The target is a GNAT family acetyltransferase from Staphylococcus.

Target sequence: MEIKVCRDAAVLARLNEAVHSLHAKAYPDIFKPFNYLDSLDFFQKLLEREEQYFYAVYQGDEAVGYIWFQIISLMETPFRYGMKSLYIHQLSIESNHRQQGHGHALMAFAEHFAEQHGCETVELDYWDKNLSAAFFYEKEGYENLRQYARKKL

Starting minibinder sequence: MDYREFLFMTIKEKEEELERFLESVGDIEGLYYLEMVKKLGDKEKEKQLVDFFTYLHHEYLGSI

Co-folded model of the target and the binder:
């Protein structure tokens, strides 16, 4: 398996379907159904940004997953320390390529990238009903910092 | 607040969008931080606006 920078919005939009549809199924009042053309347009614009990083994992010549991340720095205030962190926006593996170590490889890549750029932490959030994400990130050594809750009236 | 749309706003538009959002959710600490960012020169200011928006997006809206 090989990990390479991905500059192909069509590849990203294709791979986005898996994670987006999972969210839309779990939270249909928050996420619209997946739309390829909207996803394609979204990634085409984001790829113009220098601070947005996209890497794909390949099995042979086929891109089977991707990671999208950004490094951020926040200034210190009287209330909080400053920090530099790699924020993972998305991690997506095609449904029929899961459980083959691709997710771990992408996470290890992002964590190494963070270390080489002087980041103190790697941070992410995941949706609560995504039980496979919860198990995966715990196994990868992530600890939850807070919970976000909603009550429908 | 559309993540992609925010990234392509002008500096002034970014400042106004963040101020509007932080006021709407009553985030006083966030408004204080934004005032610190507004004092920066344009290049550093844009970087800090993008970074702060990324932080806020994860805090209030969650992953995409």
């Amino acid at each position: 398996m090989e990990i390479k920078v991905c500059r192909d919005a069509a590849v990203l939009a294709r791979l986005n379907e898996a994670v987006h549809s999972l969210h839309a199924k779990a939270y249909p009042d928050i996420f619209k159904p997946f739309n390829y053309l909207d996803s394609l347009d979204f990634f085409q614009k984001l790829l113009e940004r220098e601070e947005q990083y996209f890497y794909a994992v390949y099995q042979g010549d086929e891109a089977v997953g991707y990671i999208w991340f950004q490094i951020i720095s926040l200034m210190e205030t009287p209330f909080r320390y400053g920090m530099k962190s790699l924020y993972i926006h998305q991690l997506s593996i095609e449904s029929n390529h899961r459980q083959q170590g691709h997710g771990h490889a992408l996470m290890a890549f992002a964590e190494h990238f963070a270390e080489q750029h002087g980041c103190e932490t790697v941070e992410l959030d995941y949706w609560d009903k995504n039980l496979s994400a919860a198990f995966f990130y715990e196994k990868e050594g992530y600890e939850n910092l807070r919970q976000y809750a909603r009550k429908k009236l | 607040m559309d993540y992609r749309e925010f990234l392509f706003m002008t500096i002034k538009e970014k400042e106004e969008e963040l101020e509007r959002f932080l006021e709407s959710v009553g985030d006083i600490e966030g408004l204080y931080y934004l005032e610190m960012v507004k004092k920066l020169g344009d290049k550093e200011k844009e970087k800090q606006l993008v970074d702060f928006f990324t932080y806020l997006h994860h805090e209030y809206l969650g992953s995409i």

All structures and binding effects here are computed, and would take experiments to confirm.

The binder's T54, in helix 4, hydrogen-bonds to target Q70 and rests against Q70, I72 and Y87. Does T54→W help or harm binding? It is predicted to harm it, so the starting design remains the reference, the best design so far. The tryptophan lies against target Q52, W68, Q70 and H89, while binder Y3 loses its hold on Q52, W68 and Q70. The large ring probably competes for space that Y3 already uses.

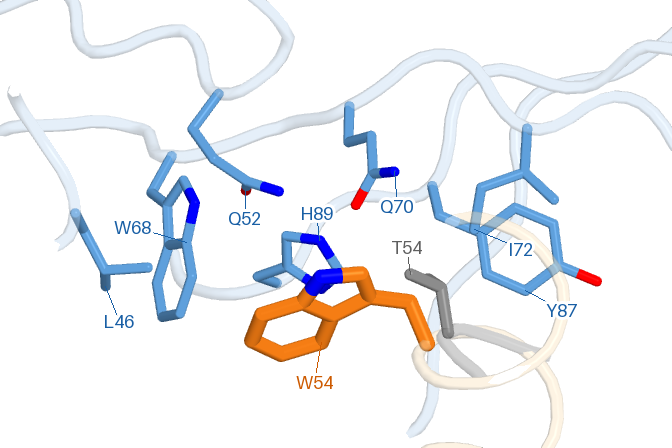
T54→W, with the old side chain in gray, the new one in orange, and target residues including Q52, W68 and Q70 in blue. The close-ups each come from a single predicted structure, whose polar contacts are dashed; the text goes by what most predictions agree on, which may be fewer bonds.

Binder H58, also in helix 4, touches target Y87 and hydrogen-bonds to H89 and D125. Would the H58→R mutant bind less well than the reference? No, it is expected to bind about as well, and it is not kept. Arginine stays against Y87 and trades the histidine's hydrogen bonds for a salt bridge to target E123, apparently an even exchange.

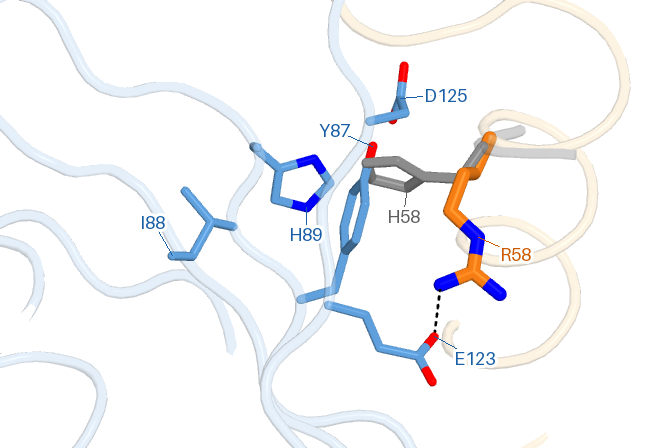
H58→R beside target Y87, H89, E123 and D125.

In helix 1, binder Y3 hydrogen-bonds to target Q52, Q70 and H89 and leans on W68, while binder Y60 in helix 4 only grazes target R146 and Y148. How does Y3→A + Y60→F affect recognition of the target? Predicted recognition suffers, and the reference stands. A3 has no lasting contact, binder R4 loses its salt bridge to target D41, and F60 forms a backbone hydrogen bond to Y148. Removing the well-connected Y3 is the likelier cause, although the paired replacements cannot be separated.

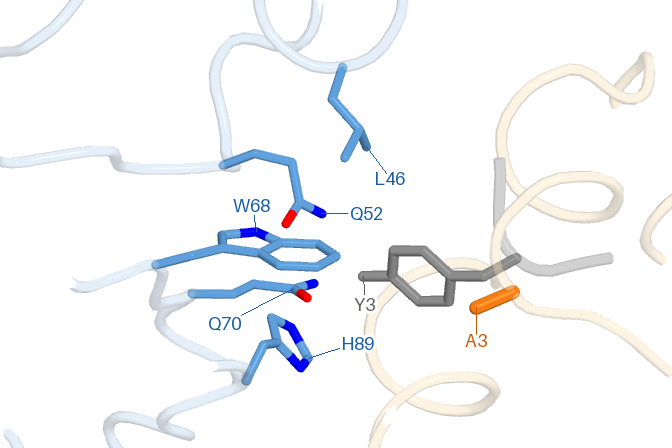
Y3→A with target Q52, W68, Q70 and H89.

The binder's last residue, I64, sits against target W68. If the reference acquires I64→Q, which way does binding move? Probably nowhere: the prediction stays flat, and isoleucine stays. Glutamine only brushes target H23, H89 and Q90, which suggests that the isoleucine contact it gives up contributes little.

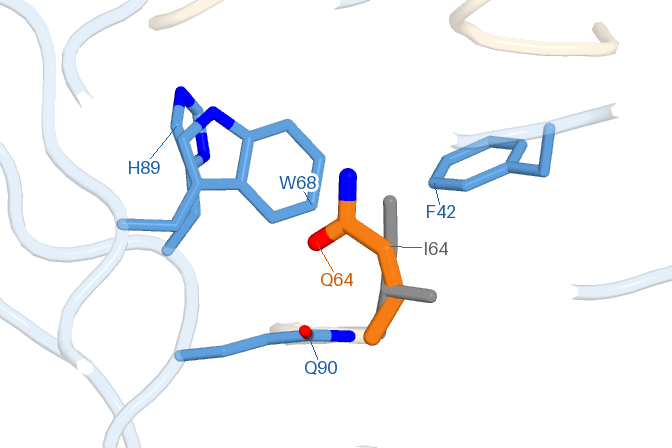
I64→Q near target F42, W68, H89 and Q90.

S63, in the binder's tail, hydrogen-bonds to target D125 and W127 through both backbone and side chain. Is S63→R a help or a harm? A harm, by the prediction, so it is dropped. Those bonds disappear, the arginine lies near target R150, and binder I64 leaves target W68. A long, positive side chain close to another positive charge plausibly dislodges the tail.

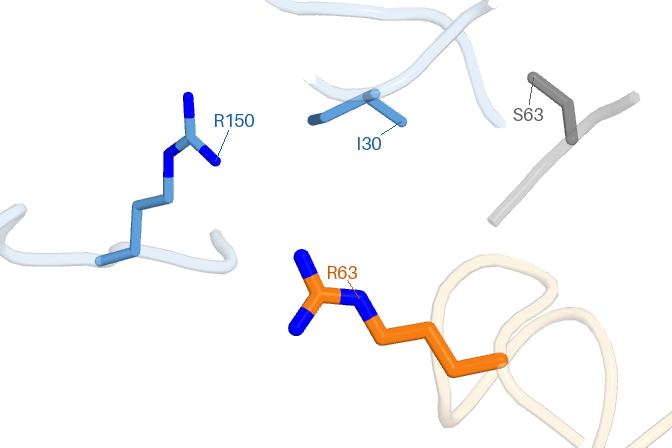
S63→R with target I30 and R150, the old binder laid onto the new pose.

Binder F8, in helix 1, lies along target K45 and R49, and binder F52, in helix 4, scarcely reaches target L74. Would the F8→K + F52→W mutant bind less well than the reference? Yes, predicted binding is far weaker, and both replacements are discarded. The mutant cannot be placed reliably on the target, so no contacts explain the loss. Lysine might be repelled by K45 and R49, or tryptophan might be too bulky.

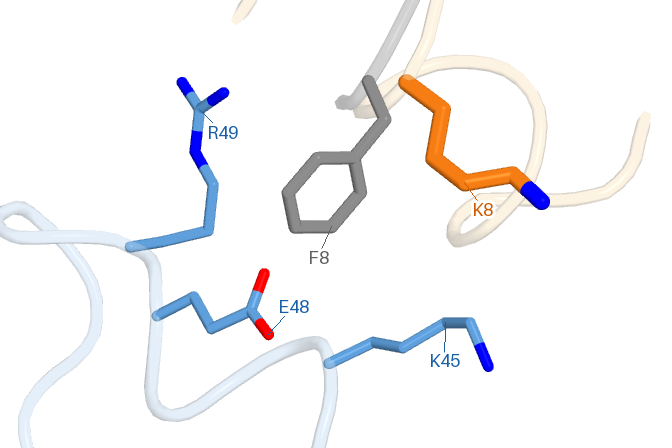
F8→K with target K45, E48 and R49.

In helix 3, binder M36 touches target M75 and T77. In helix 4, binder D51 touches target I72 and hydrogen-bonds to the backbone of S73. What does M36→Q + D51→L do to recognition? Computed recognition suffers greatly, leaving the reference unchanged. No dependable bound structure emerges, so any reason is conjecture: glutamine makes a greasy contact more polar, and a leucine side chain cannot hydrogen-bond to the target's strand.

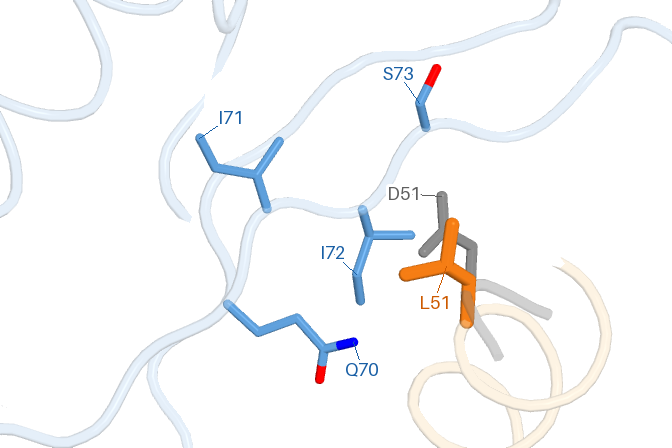
D51→L with target Q70, I71, I72 and S73.

Suppose the binder's S63, hydrogen-bonded to target D125 and W127, undergoes S63→P. Where does binding go? It most likely stays level in the model, and serine is retained. Proline nestles against target D125, Y126 and W127, while binder Y3 loses contact with target H89. Compact packing seems able to stand in for the serine's bonds, so the earlier trouble with arginine may lie in its size or charge.

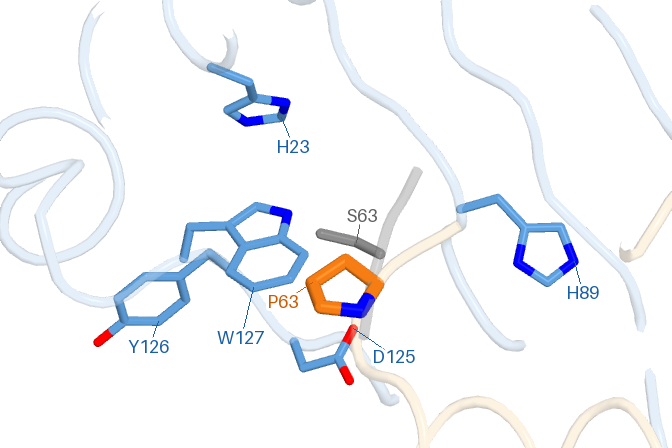
S63→P beside target D125, Y126 and W127.

Binder Y32, in helix 3, rests on P78 in a loop of the target. Does Y32→R help or harm binding? It harms modelled binding, so the tyrosine stays. Arginine loses the proline contact and only skims target F79, and nearby binder E29 gives up its salt bridge to target R80. An aromatic ring is a good partner for proline, whereas a flexible, positive side chain probably fits poorly against a loop that already carries an arginine.

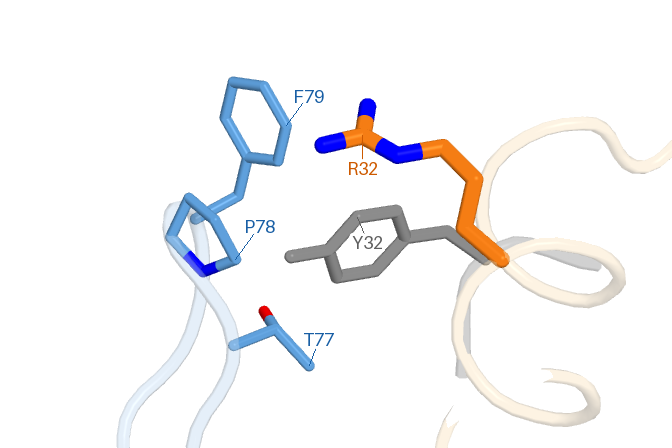
Y32→R with target T77, P78 and F79.

At the tip of the tail, binder I64 has target W68 as its one steady partner. Would the I64→F mutant bind less well than the reference? No, it is predicted to bind better, and it becomes the reference. The ring contacts target F42, W68, H89 and Q90, although binder Y3 gives up W68 and H89. Phenylalanine probably fills this partly aromatic site more completely than isoleucine or glutamine does.

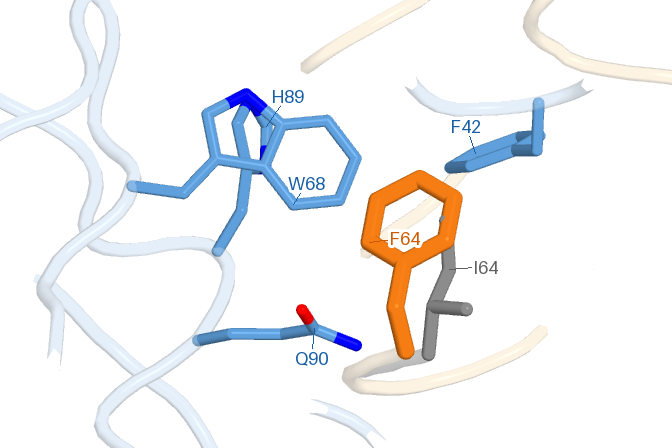
I64→F among target F42, W68, H89 and Q90.

With F64 in place, binder H58 still touches target Y87 and hydrogen-bonds to H89 and D125. What effect does H58→R have on recognition in this setting? Computed recognition looks essentially the same, and histidine is retained. This time arginine lies against target Y87, L124 and D125, without the salt bridge to E123. Its tolerance in both settings suggests that the histidine's particular hydrogen bonds can be exchanged for other contacts on the same patch.

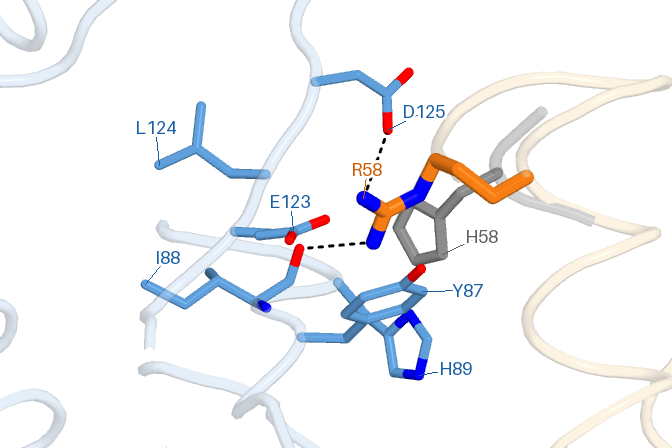
H58→R with target Y87, H89, E123, L124 and D125.

Binder E5, in helix 1, has no lasting contact with the target, and binder E59, in helix 4, hydrogen-bonds through its backbone to target R146. If the reference acquires E5→K + E59→L, in which direction does binding move? Upward, according to the prediction, and both replacements are carried forward. K5 likewise finds no steady partner, while L59 lies against R146. Leucine may suit the hydrocarbon stretch of that arginine, and lysine may act indirectly through the binder's charge or helix stability. Neither can be credited alone, and the contacts explain the gain only in part.

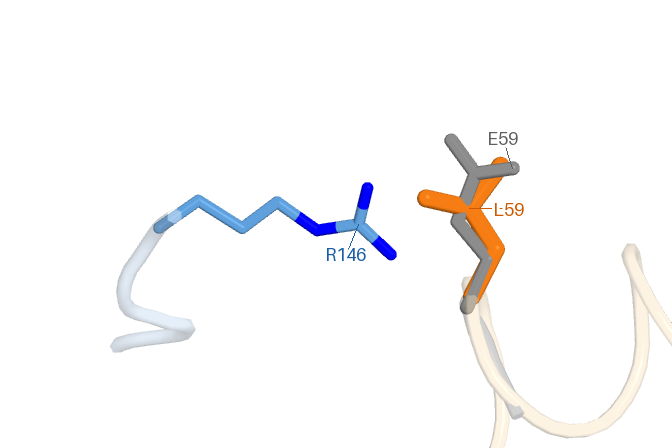
E59→L next to target R146.

Binder L61, in helix 4, hardly reaches target W127, while binder F64 sits against target W68, H89 and Q90 and makes a backbone hydrogen bond to H23. Is L61→K + F64→V helpful or harmful? It is expected to be harmful, and the reference stands. K61 is as marginal a contact as the leucine. V64 keeps H23, W68 and Q90 but loses H89, and binder Y3 returns to W68 and H89. Valine probably underfills the site, in keeping with the advantage of phenylalanine over isoleucine, though the lysine may share the blame.

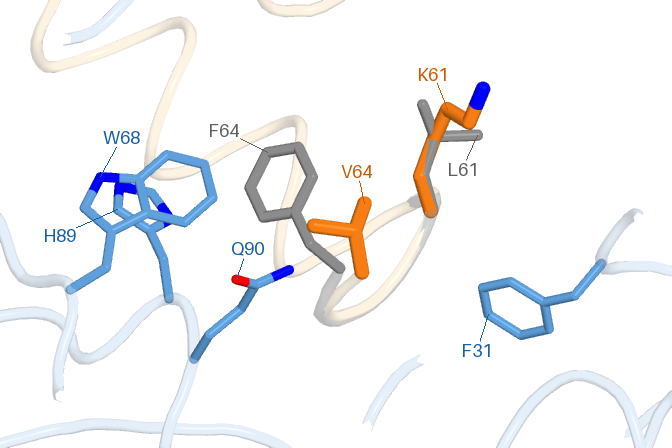
L61→K + F64→V with target F31, W68, H89 and Q90.

Binder F52 lies just at the edge of target L74, and binder F64 is in touch with target W68, H89 and Q90. Would the F52→W + F64→Y mutant bind less well than the reference? Yes, far less well in the model, so neither replacement is kept. W52 now presses on L74, which binder Y33 loses, and Y64 meets target F42, W68 and Q90 but not H89. Tryptophan may push Y33 aside, or the tyrosine's hydroxyl may be awkward to bury. F52→W has now appeared in two mutants with large predicted losses, which casts suspicion on it without isolating it.

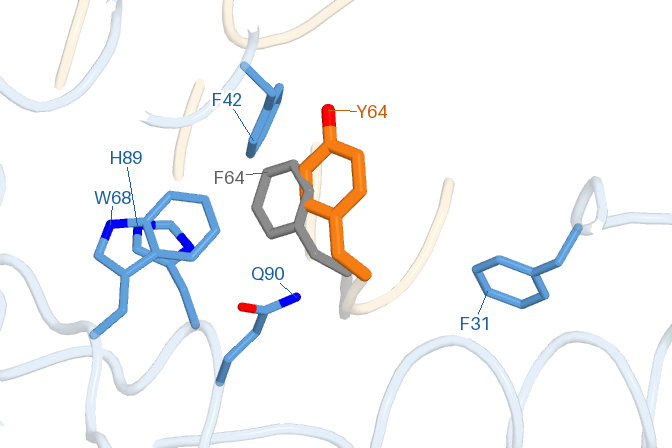
F64→Y with target F31, F42, W68, H89 and Q90.

In helix 1, binder R4 forms a salt bridge to target D41 and lies against F42, K45 and L46. How does R4→V change recognition of the target? Predicted recognition improves, and this mutant becomes the reference. Valine forfeits the salt bridge but keeps the other three partners, while binder Y3 gains target L46 and binder F64 regains target F42. A small nonpolar side chain probably lets these surfaces settle together, and it also removes a positive charge from beside K45.

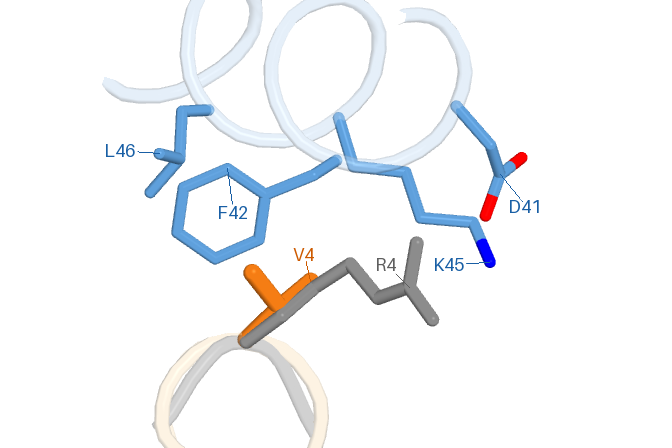
R4→V beside target D41, F42, K45 and L46.

In helix 4, binder V50 touches target E51, and binder D51 touches target I72 and hydrogen-bonds to the backbone of S73. Were the reference to acquire V50→R + D51→N, which way would binding go? Most likely downward, by the computation, so the pair is set aside. N51 preserves the aspartate's contacts. R50 stays on target E51 but also comes close to target R49, and that repulsion may outweigh a new salt bridge between binder E46 and R49. Losing the negative charge at binder position 51 could matter as well.

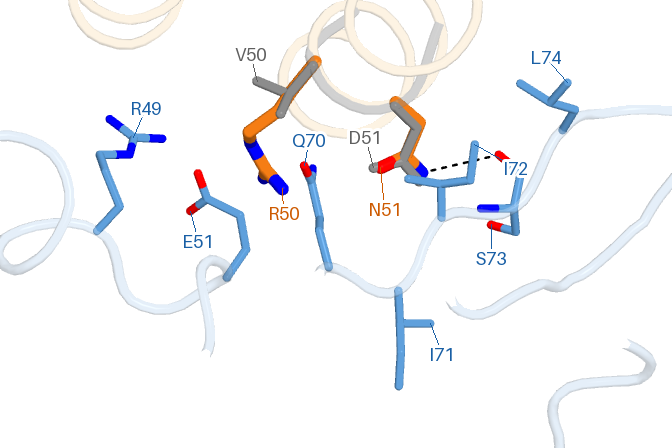
V50→R + D51→N with target R49, E51, I72 and S73.

The best design overall is the last reference, which carries R4→V + E5→K + E59→L + I64→F. It is predicted to bind far better than the starting design, and its interface is modelled with confidence.

Final minibinder sequence: MDYVKFLFMTIKEKEEELERFLESVGDIEGLYYLEMVKKLGDKEKEKQLVDFFTYLHHLYLGSF

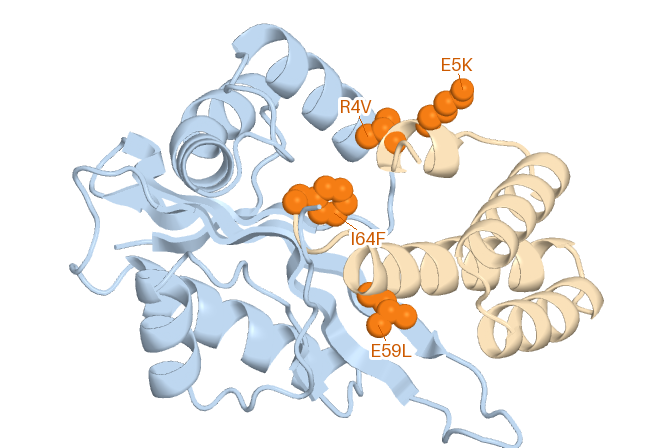
The whole final complex, with the target in pale blue, the binder in pale orange, and the side chains that differ from the start as orange spheres.

For this target, the predictions most clearly favor phenylalanine at binder position 64, filling the site formed by target F42, W68, H89 and Q90, and a compact nonpolar residue such as valine at position 4, against the target helix bearing F42, K45 and L46. Leucine at 59, beside target R146, and lysine at 5 are favored as a pair. Position 32 does better with an aromatic ring on target P78 than with arginine, and position 54 with a small hydrogen-bonding residue at target Q70 than with tryptophan. Position 63 accepts a compact serine or proline, and position 58 either histidine or arginine.

On the less direct evidence of paired replacements, the predictions also favor keeping binder Y3 for its hydrogen bonds, F8 and M36 for their nonpolar packing, and D51 for its bond to the target's strand. They disfavor extra bulk at binder position 54 and possibly 52, and new positive charges close to target K45, R49, R80 or R150.